# Side-chain edits in a minibinder against a YopX family protein

An exposed phenylalanine on a β-strand marks the site studied here, on a YopX family protein from Eubacteriales. Around it lie other aromatic side chains, acidic loops and a short helical segment. The binder was a helical protein of 94 residues. All structures and binding effects described here were computed, and only experiments could confirm them.

Target sequence: MREILFKAKRKNWRDLPKEEWWVEGSYHHQTDYYGESCDKHYIIDGTETDMEGYGEHYEIDLETLCQYTGLKDKNGNRIWENDIISINTYDYMEPSEDFFGKVVYCEAWACWCIQQPDNEKPIPLCECEGSYQTDRFVEGSTFDNPELFEGE

Starting binder sequence: MKEEEFDILKNRLIRKLQHMLDNVDMSPEDAEKIRRLIRKLEAIEYGDSDSEEALDKLLDSLREVFDETEDNEEIRLVLARLIELVEEARDESR

Here is the predicted structure of the unmutated complex.
């Protein structure tokens, strides 16, 4: 069964040590609190529980929310929305084509794509595969490593 | 060329060389030449040097091993492609 996961930076993450910035789990948008309207965004880490026996809730910086693509790179790292990745392909008798860019969801095609810095059109990840082998490598993310993609 | 772009290029070269070591039959002697090439590339830093000088060091290292593997066509095809990649990057950075 494909994992359904999200990650985001915690609210006020700039005040936290770097190793505490990102949290992973289920996304929850809370719009009601004991009958009153609210607008709170959380990542719920189901591997931990609070004092009431619920998953540990982390309020998040919504602008950093990323969905898990369901794919892992060559090193076993999860590939997330807005990750910057390299893709090396290998074909037996033909020159291989390699790709570099950020992972985006293309709504028009309902699929995960790579958006290359020098190309206006994203390319579905299923079209970035080699006949014998496809290796993907997470290089960073647009949130933590903007210089890798926004090279002007 | 920016340092980040150089590092991505260098890592791309190293990854393709490692893939060749893992998947192409070669003599122990040729395998050692490729391992030494990988270590040599890893040691080349963009850092304090001119980006053109760093790219030239990558090229020189690749070309040296290309010349040393005359008897293995598969290795030479891979190295030739890597040389072309670096030549293209150098030409675009000028």
């Amino acid at each position: 069964m494909r994992e359904i996961l999200f990650k985001a930076k915690r609210k006020n993450w700039r005040d936290l040590p770097k190793e505490e910035w990102w949290v992973e789990g289920s996304y929850h948008h809370q719009t009601d609190y004991y009958g009153e309207s609210c607008d709170k965004h959380y990542i719920i880490d189901g591997t931990e529980t609070d004092m009431e026996g619920y998953g540990e809730h982390y309020e998040i910086d919504l602008e950093t929310l990323c969905q898990y693509t369901g794919l892992k790179d060559k090193n076993g790292n999860r590939i997330w929305e807005n990750d910057i990745i390299s893709i090396n392909t290998y074909d037996y008798m033909e020159p291989s084509e390699d790709f570099f860019g950020k992972v985006v969801y293309c709504e028009a095609w309902a699929c995960w794509c790579i958006q290359q810095p020098d190309n206006e059109k994203p390319i579905p990840l299923c079209e970035c595969e080699g006949s014998y082998q496809t290796d993907r490598f997470v290089e960073g993310s647009t949130f933590d490593n903007p210089e890798l993609f926004e090279g002007e | 060329m920016k340092e980040e772009e150089f590092d991505i290029l260098k890592n791309r070269l190293i990854r393709k060389l490692q893939h060749m070591l893992d998947n192409v039959d070669m003599s122990p002697e040729d395998a050692e030449k490729i391992r030494r090439l990988i270590r040599k590339l890893e040691a080349i830093e963009y850092g304090d040097s001119d980006s053109e000088e760093a790219l030239d060091k990558l090229l020189d290292s690749l070309r040296e091993v290309f010349d040393e593997t005359e008897d293995n066509e598969e290795i030479r095809l891979v190295l030739a492609r890597l040389i072309e990649l670096v030549e293209e990057a150098r030409d675009e950075s000028r």

The binder's first helix supplied most of the initial contacts, with Ile8 resting on that phenylalanine, the target's Phe100. Each mutant was built from the best design so far, the incumbent, and compared with it. Throughout, edited residues belong to the binder, and the partners they touch belong to the target.

## 1. Positions 8 and 19

The first mutant carried Ile8→Asp/His19→Ile. In the first helix, Ile8 had packed against Phe100, while His19 had lain on Tyr90 and hydrogen-bonded to Gln133. The pair was predicted to be severely damaging, and no reliable binding arrangement emerged. Aspartate would put a charge against an aromatic surface, and isoleucine cannot make histidine's hydrogen bond. Either could have been responsible.

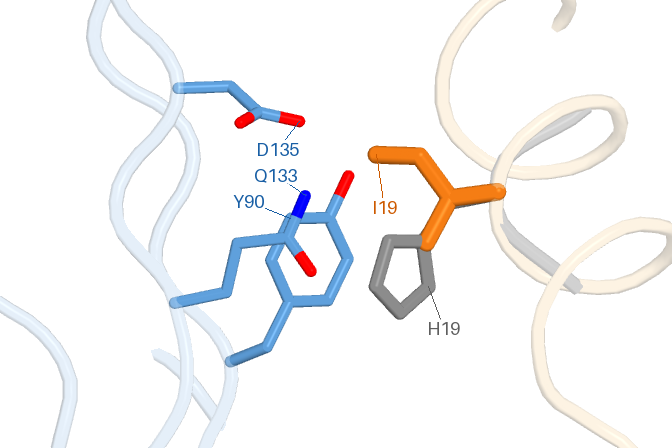
His19→Ile laid onto the earlier design's pose near Tyr90, Gln133 and Asp135, with the old side chain gray, the new one orange and target residues blue. Throughout, dashed lines are the polar contacts of just the one model drawn; the text goes by what most predictions agree on, which may be fewer bonds.

## 2. Positions 5 and 81

In Glu5→Arg/Arg81→Gln, the first-helix glutamate had lacked a steady partner, and the fourth-helix arginine had rested on Pro95. The modelled interaction got stronger, making this mutant the incumbent. Arg5 packed on Phe100 and hydrogen-bonded to the backbone of Leu148 and Phe149, whereas Gln81 only grazed the loop around Pro95. The binder's Lys16 also gained packing with Tyr90. Arginine's reach and positive charge plausibly suited this acidic region, although the edits were not tested separately.

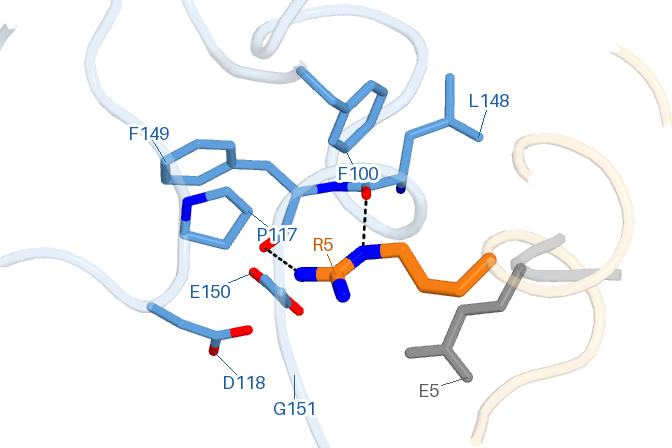
Glu5→Arg beside the target's Phe100, Pro117, Leu148 and Phe149.

## 3. Positions 4 and 81

Glu4→Leu/Gln81→Lys replaced a first-helix glutamate that lay against Glu147 and Leu148, along with the glutamine skimming the Pro95 loop. This combination was predicted to be damaging. Leu4 kept the same partners, and Lys81 just brushed Ser96, so the contacts offered little explanation.

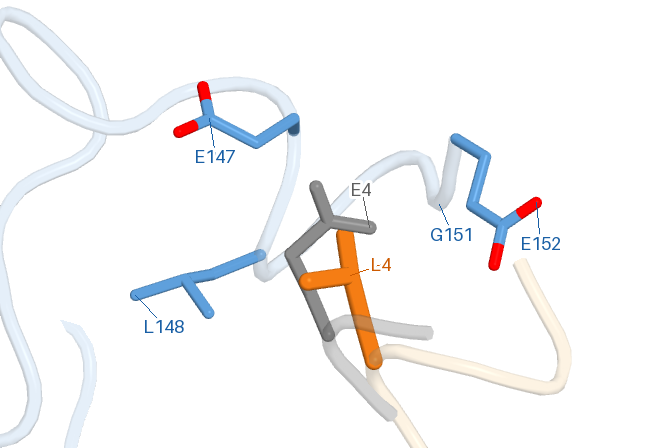
Glu4→Leu with the target's Glu147, Leu148, Gly151 and Glu152.

## 4. Positions 4 and 81 again

The same residues, Glu4 beside Glu147 and Leu148 and Gln81 at the edge of the interface, were changed in Glu4→Tyr/Gln81→Met. The modelled interaction weakened. Tyr4 added packing and a backbone hydrogen bond with Gly151, but Met81 had no steady partner. Elsewhere, the binder's Arg5 lost its packing on Phe100, and Ile8 lost a contact with Leu148. The bulky ring may have gained its contacts at its neighbours' expense.

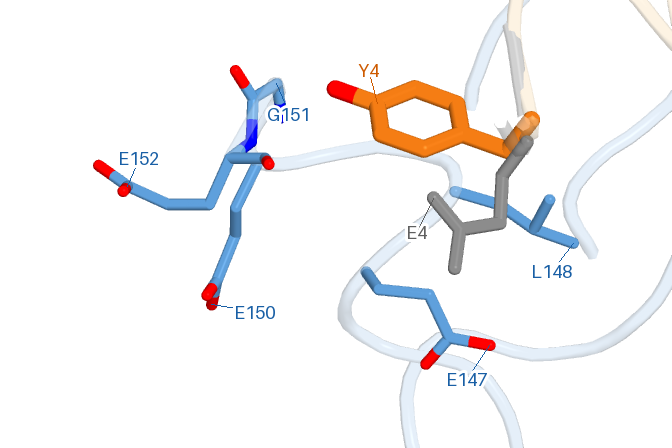
Glu4→Tyr near the target's Glu147, Leu148 and Gly151.

## 5. Positions 8 and 16

Ile8→Tyr/Lys16→Leu altered two first-helix residues. Ile8 had nestled among Phe100, Glu139 and Leu148, while Lys16 had packed on Tyr90, hydrogen-bonded to Ser96 and formed a salt bridge with Asp98. The predicted damage was large, leaving no credible model of the complex. Tyrosine may have been too big for the isoleucine's niche, and leucine could supply neither of the lysine's polar interactions.

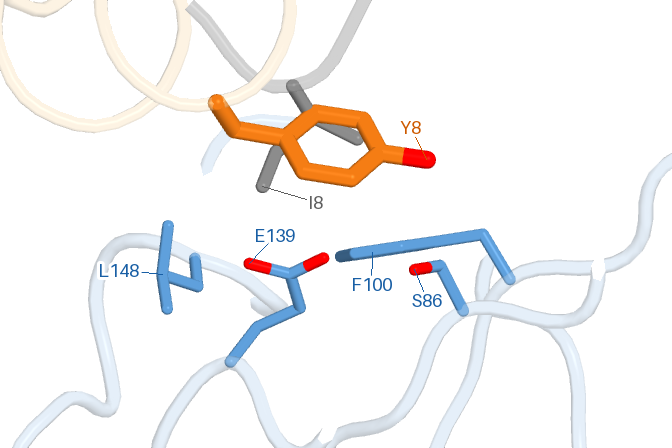
Ile8→Tyr among the target's Ser86, Phe100, Glu139 and Leu148.

## 6. Positions 2, 4 and 15

The next mutant was Lys2→Arg/Glu4→Lys/Arg15→Lys. Lys2, in the N-terminal loop, had touched Gly151 and Glu152, and Glu4 had touched Glu147 and Leu148. Arg15, in the first helix, had lain across Phe137 and paired with Glu139. The modelled interaction became far weaker, with no dependable pose. Lysine keeps arginine's charge but lacks its flat guanidinium group, which may matter beside an aromatic ring. The charge reversal at position 4 was another possible cause.

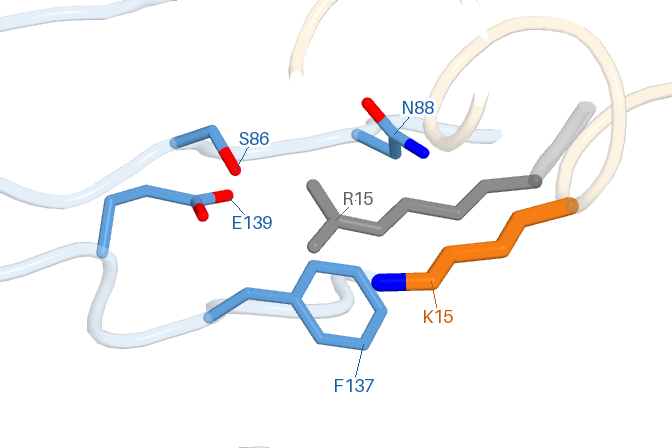
Arg15→Lys beside the target's Ser86, Asn88, Phe137 and Glu139.

## 7. Positions 4 and 8

Glu4→Ala/Ile8→Val shortened two side chains that shared Leu148, the former also contacting Glu147 and the latter Phe100 and Glu139. These edits were predicted to be damaging. Ala4 retained only Leu148, while Val8 kept Phe100 and Glu139 but fell short of the leucine. The binder's Arg5 picked up packing with Leu148, but its Arg12 stopped packing on Asp98, and its Glu92 came near the like-charged Asp118. The smaller residues probably filled the interface less well.

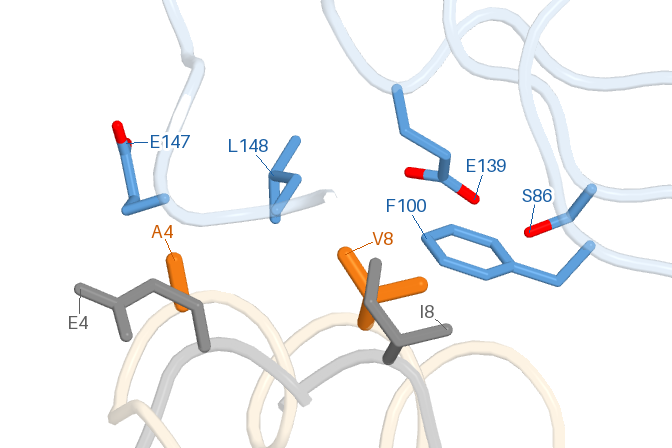
Ile8→Val and Glu4→Ala facing the target's Phe100, Glu139, Glu147 and Leu148.

## 8. Positions 2, 4 and 12

Lys2→Arg/Glu4→Asp/Arg12→Ser changed the residues facing the target's C-terminal segment and a first-helix arginine that had packed and formed a salt bridge with Asp98. A weaker modelled interaction resulted. Arg2 packed on Glu147 and hydrogen-bonded to its backbone, Asp4 touched Leu148 but brought its charge close to Glu147, and Ser12 scarcely reached Asn88 or Asp98. The binder gained packing around Glu94 and Pro95, yet lost the Ile8 contact with Leu148 and the Lys16 bond to Ser96. Charge repulsion and these losses may have outweighed the gains.

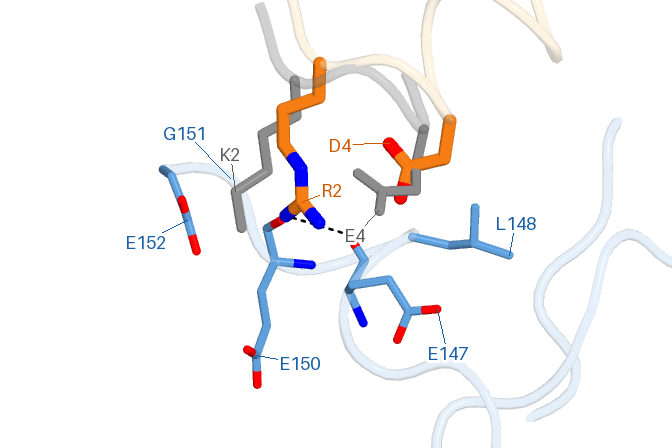
Lys2→Arg and Glu4→Asp near the target's Glu147, Leu148, Gly151 and Glu152.

## 9. Positions 4 and 15

Before Glu4→Arg/Arg15→Gln, the glutamate had rested on Glu147 and Leu148, and the arginine had engaged Phe137 and Glu139. The mutant was predicted to be highly damaging and could not be placed on the target with confidence. Neutral glutamine cannot form the salt bridge, and a positive charge added at position 4 evidently did not compensate.

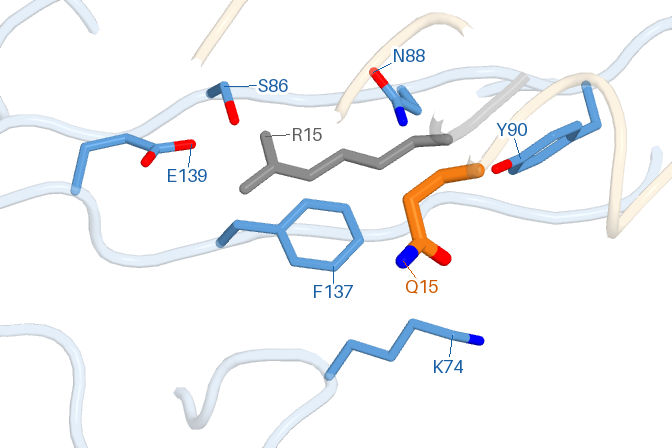
Arg15→Gln with the target's Asn88, Tyr90, Phe137 and Glu139.

## 10. Positions 2 and 19

Lys2→Asn/His19→Tyr removed the lysine next to Gly151 and Glu152, and the histidine that packed against Tyr90 and Tyr132 while bonding to Gln133. The modelled interaction weakened sharply, and its geometry became uncertain. Tyrosine is aromatic but longer than histidine, so it may have misplaced its polar group. Losing a positive charge near the acidic C-terminus could also have contributed.

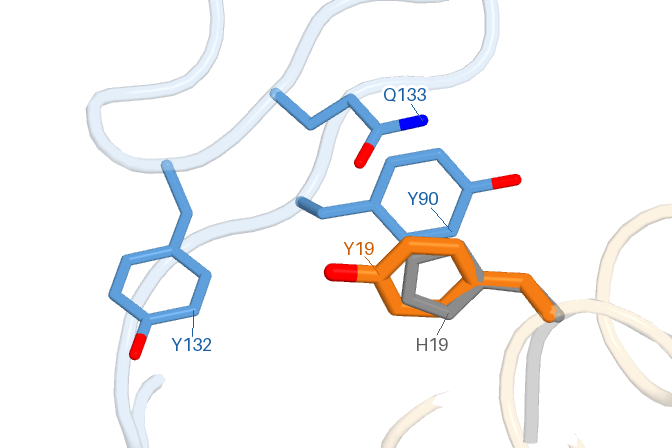
His19→Tyr beside the target's Tyr90, Tyr132 and Gln133.

## 11. Positions 15 and 19

Arg15→Leu/His19→Ile put aliphatic residues one helical turn apart, where arginine had met Phe137 and Glu139 and histidine had met Tyr90, Tyr132 and Gln133. Heavy damage was predicted, with no convincing bound structure. Although this patch is rich in aromatic rings, hydrophobic packing apparently could not substitute for the salt bridge and hydrogen bond.

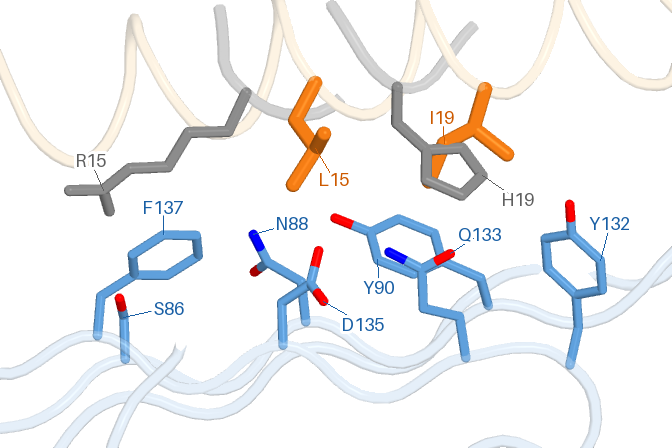
Arg15→Leu and His19→Ile facing the target's Tyr90, Tyr132, Gln133 and Phe137.

## 12. Positions 2 and 15

In Lys2→Phe/Arg15→Glu, the original residues had contacted Gly151 and Glu152, and Phe137 and Glu139, respectively. The modelled interaction was much weaker and lacked a trustworthy pose. Glutamate at position 15 would turn the attraction to Glu139 into repulsion, a likely cause, though the effect of Phe2 could not be separated from it.

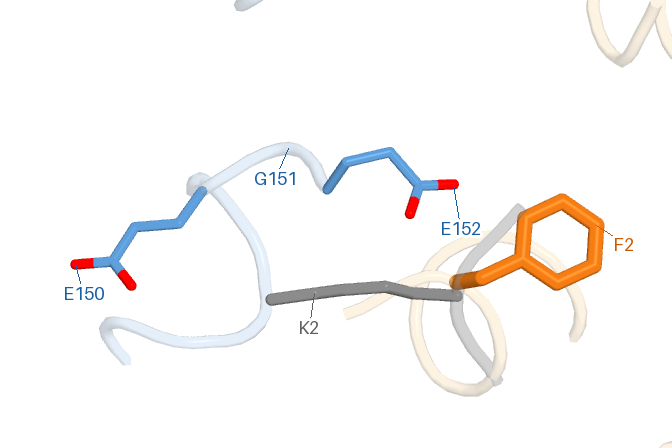
Lys2→Phe laid onto the earlier design's pose, near the target's Glu150, Gly151 and Glu152.

## 13. Positions 2, 8 and 81

Lys2→Ile/Ile8→Gln/Gln81→Ser replaced the lysine at the target's tail, the isoleucine among Phe100, Glu139 and Leu148, and the glutamine near Pro95. Together they were predicted to be very damaging, and no well-defined complex was obtained. A polar amide probably suited the largely nonpolar niche poorly. Aspartate, tyrosine and glutamine at position 8 had each accompanied loss of the pose, whereas the mutant with the more similar valine had kept it.

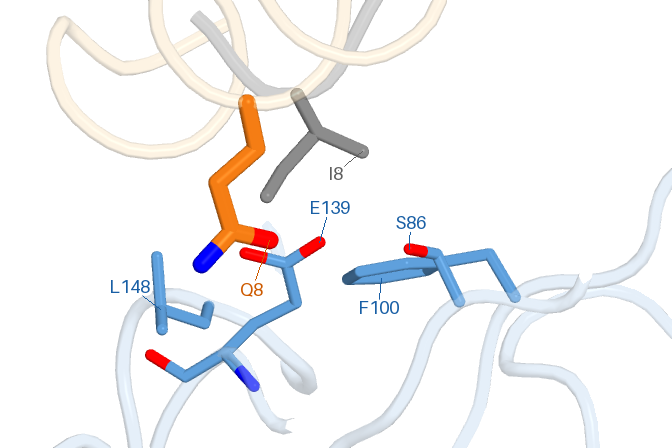
Ile8→Gln among the target's Ser86, Phe100, Glu139 and Leu148.

## 14. Positions 1 and 15

Met1→His/Arg15→Thr exchanged a terminal methionine that hardly touched Glu152 and the arginine spanning Phe137 and Glu139. The modelled interaction got far weaker, and the binder found no reliable placement. Because Met1 had made so little contact, suspicion fell mainly on threonine, which is short, uncharged and less favorable in a helix.

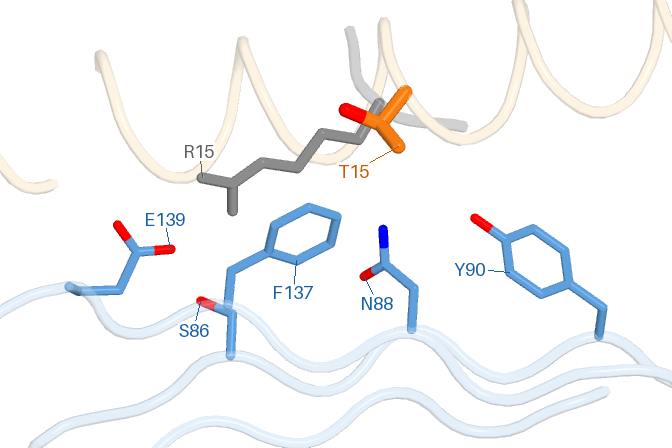
Arg15→Thr beside the target's Ser86, Asn88, Phe137 and Glu139.

## 15. Positions 4 and 23

Glu4→Asn/Asn23→Met edited both ends of the first helix, where Glu4 had packed on Glu147 and Leu148 and Asn23 had hydrogen-bonded to Tyr132. The pair was predicted to be damaging. Asn4 hydrogen-bonded to Glu147 and still touched Leu148, while Met23 merely packed against Tyr132. The lost bond to the tyrosine may have mattered, as may asparagine's weaker preference for helices.

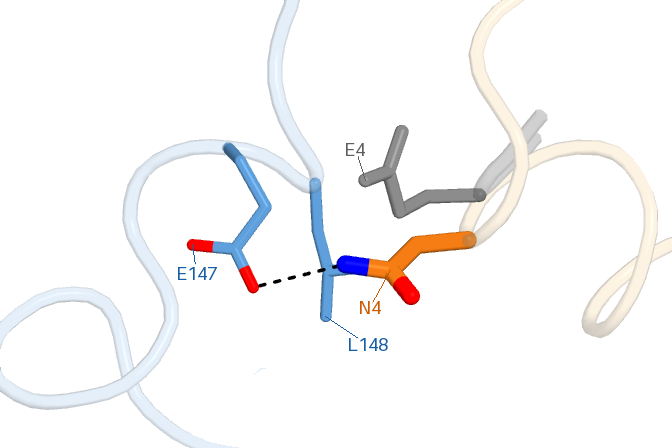
Glu4→Asn with the target's Glu147 and Leu148.

## 16. Positions 11 and 80

Asn11→Lys/Ala80→Leu changed residues in the first and fourth helices, neither of which had a steady target contact. The edits were predicted to be advantageous, and the mutant became the incumbent. Lys11 formed a salt bridge with Glu139, already the partner of the binder's Arg15, while Leu80 stayed clear of the target. The added charge pairing was the likelier explanation, although an effect of leucine within the binder remained possible.

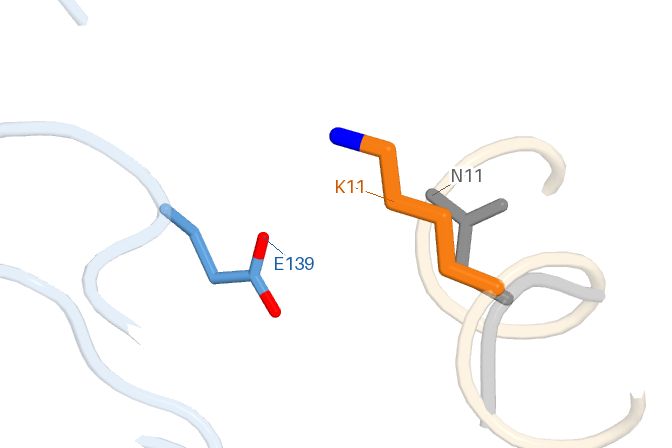
Asn11→Lys beside the target's Glu139.

## 17. Positions 12, 51 and 52

Arg12→Asn/Ser51→Leu/Glu52→Thr removed the arginine paired with Asp98 and changed two third-helix residues that had no steady target contact. The modelled interaction strengthened, and all three edits were carried forward. Asn12 hydrogen-bonded to Ser86, while Leu51 and Thr52 remained outside the interface. The binder's Arg5 gained packing on Pro117 and firmed up its bonds to the Leu148 and Phe149 backbone, while Glu4 let go of Leu148. Asparagine may have allowed the helix to settle differently while still finding a polar partner, which serine had not done. Indirect effects from the third helix could not be excluded.

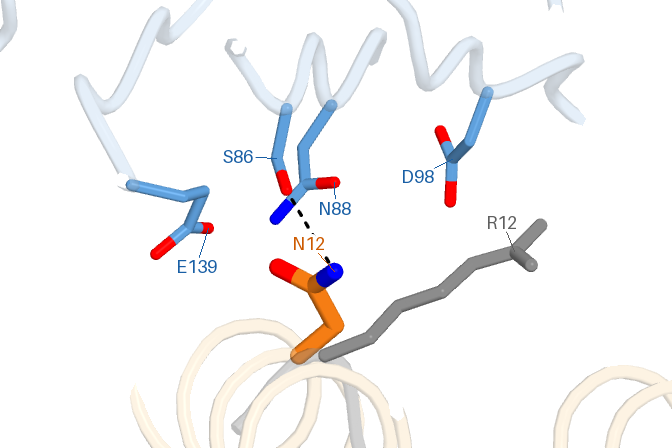
Arg12→Asn among the target's Ser86, Asn88, Asp98 and Glu139.

## 18. Positions 5 and 16

Arg5→His/Lys16→Leu altered two well-connected residues. Arg5 had packed on Phe100 and Pro117 and bonded to the Leu148 and Phe149 backbone. Lys16 had packed on Asn88 and Tyr90, bonded to Ser96 and the Thr89 backbone, and paired with Asp98. The prediction was severe damage, with no secure pose. Histidine probably lacked the necessary reach, and leucine again removed the lysine's polar network.

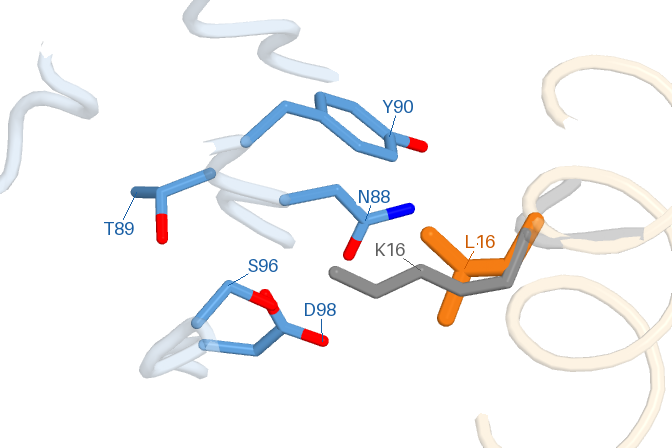
Lys16→Leu laid onto the earlier design's pose, near the target's Asn88, Thr89, Tyr90, Ser96 and Asp98.

## The final design and the preferences of the site

Mutant 17 was the best design overall, with a confidently modelled interface and a predicted interaction far stronger than that of the starting binder. It carried Glu5→Arg/Asn11→Lys/Arg12→Asn/Ser51→Leu/Glu52→Thr/Ala80→Leu/Arg81→Gln.

Final binder sequence: MKEERFDILKKNLIRKLQHMLDNVDMSPEDAEKIRRLIRKLEAIEYGDSDLTEALDKLLDSLREVFDETEDNEEIRLVLLQLIELVEEARDESR

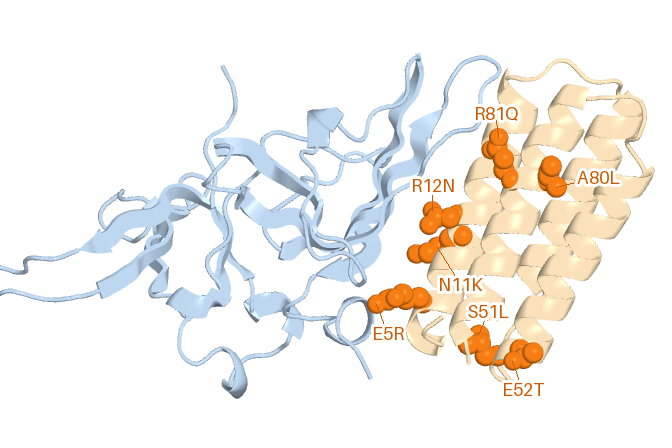
The final complex, with the target pale blue, the binder pale orange and side chains that differ from the start shown as orange spheres.

Since edits always came in combination, preferences at single positions remain inferences. The predictions favored an interface carried by the binder's first helix, with a medium-sized hydrophobic residue, Ile8, set against Phe100 and Leu148. Around it they favored long, positively charged side chains with specific partners: Arg5 for Phe100 and the Leu148 and Phe149 backbone, Lys11 and Arg15 for Glu139, and Lys16 for Asp98 and its polar neighbours. They also favored a compact polar ring, His19, by Tyr90 and Gln133, and a small amide at position 12 for Ser86.

The changes to avoid, by these predictions, were polar or bulky residues at position 8, leucine at 16, and replacement of His19 or Arg15, the latter even by lysine. No mutant that altered Lys2 or Glu4 improved on its incumbent, even when it made new contacts. Positive charge was favored where it reached a suitable partner while leaving this central packing intact.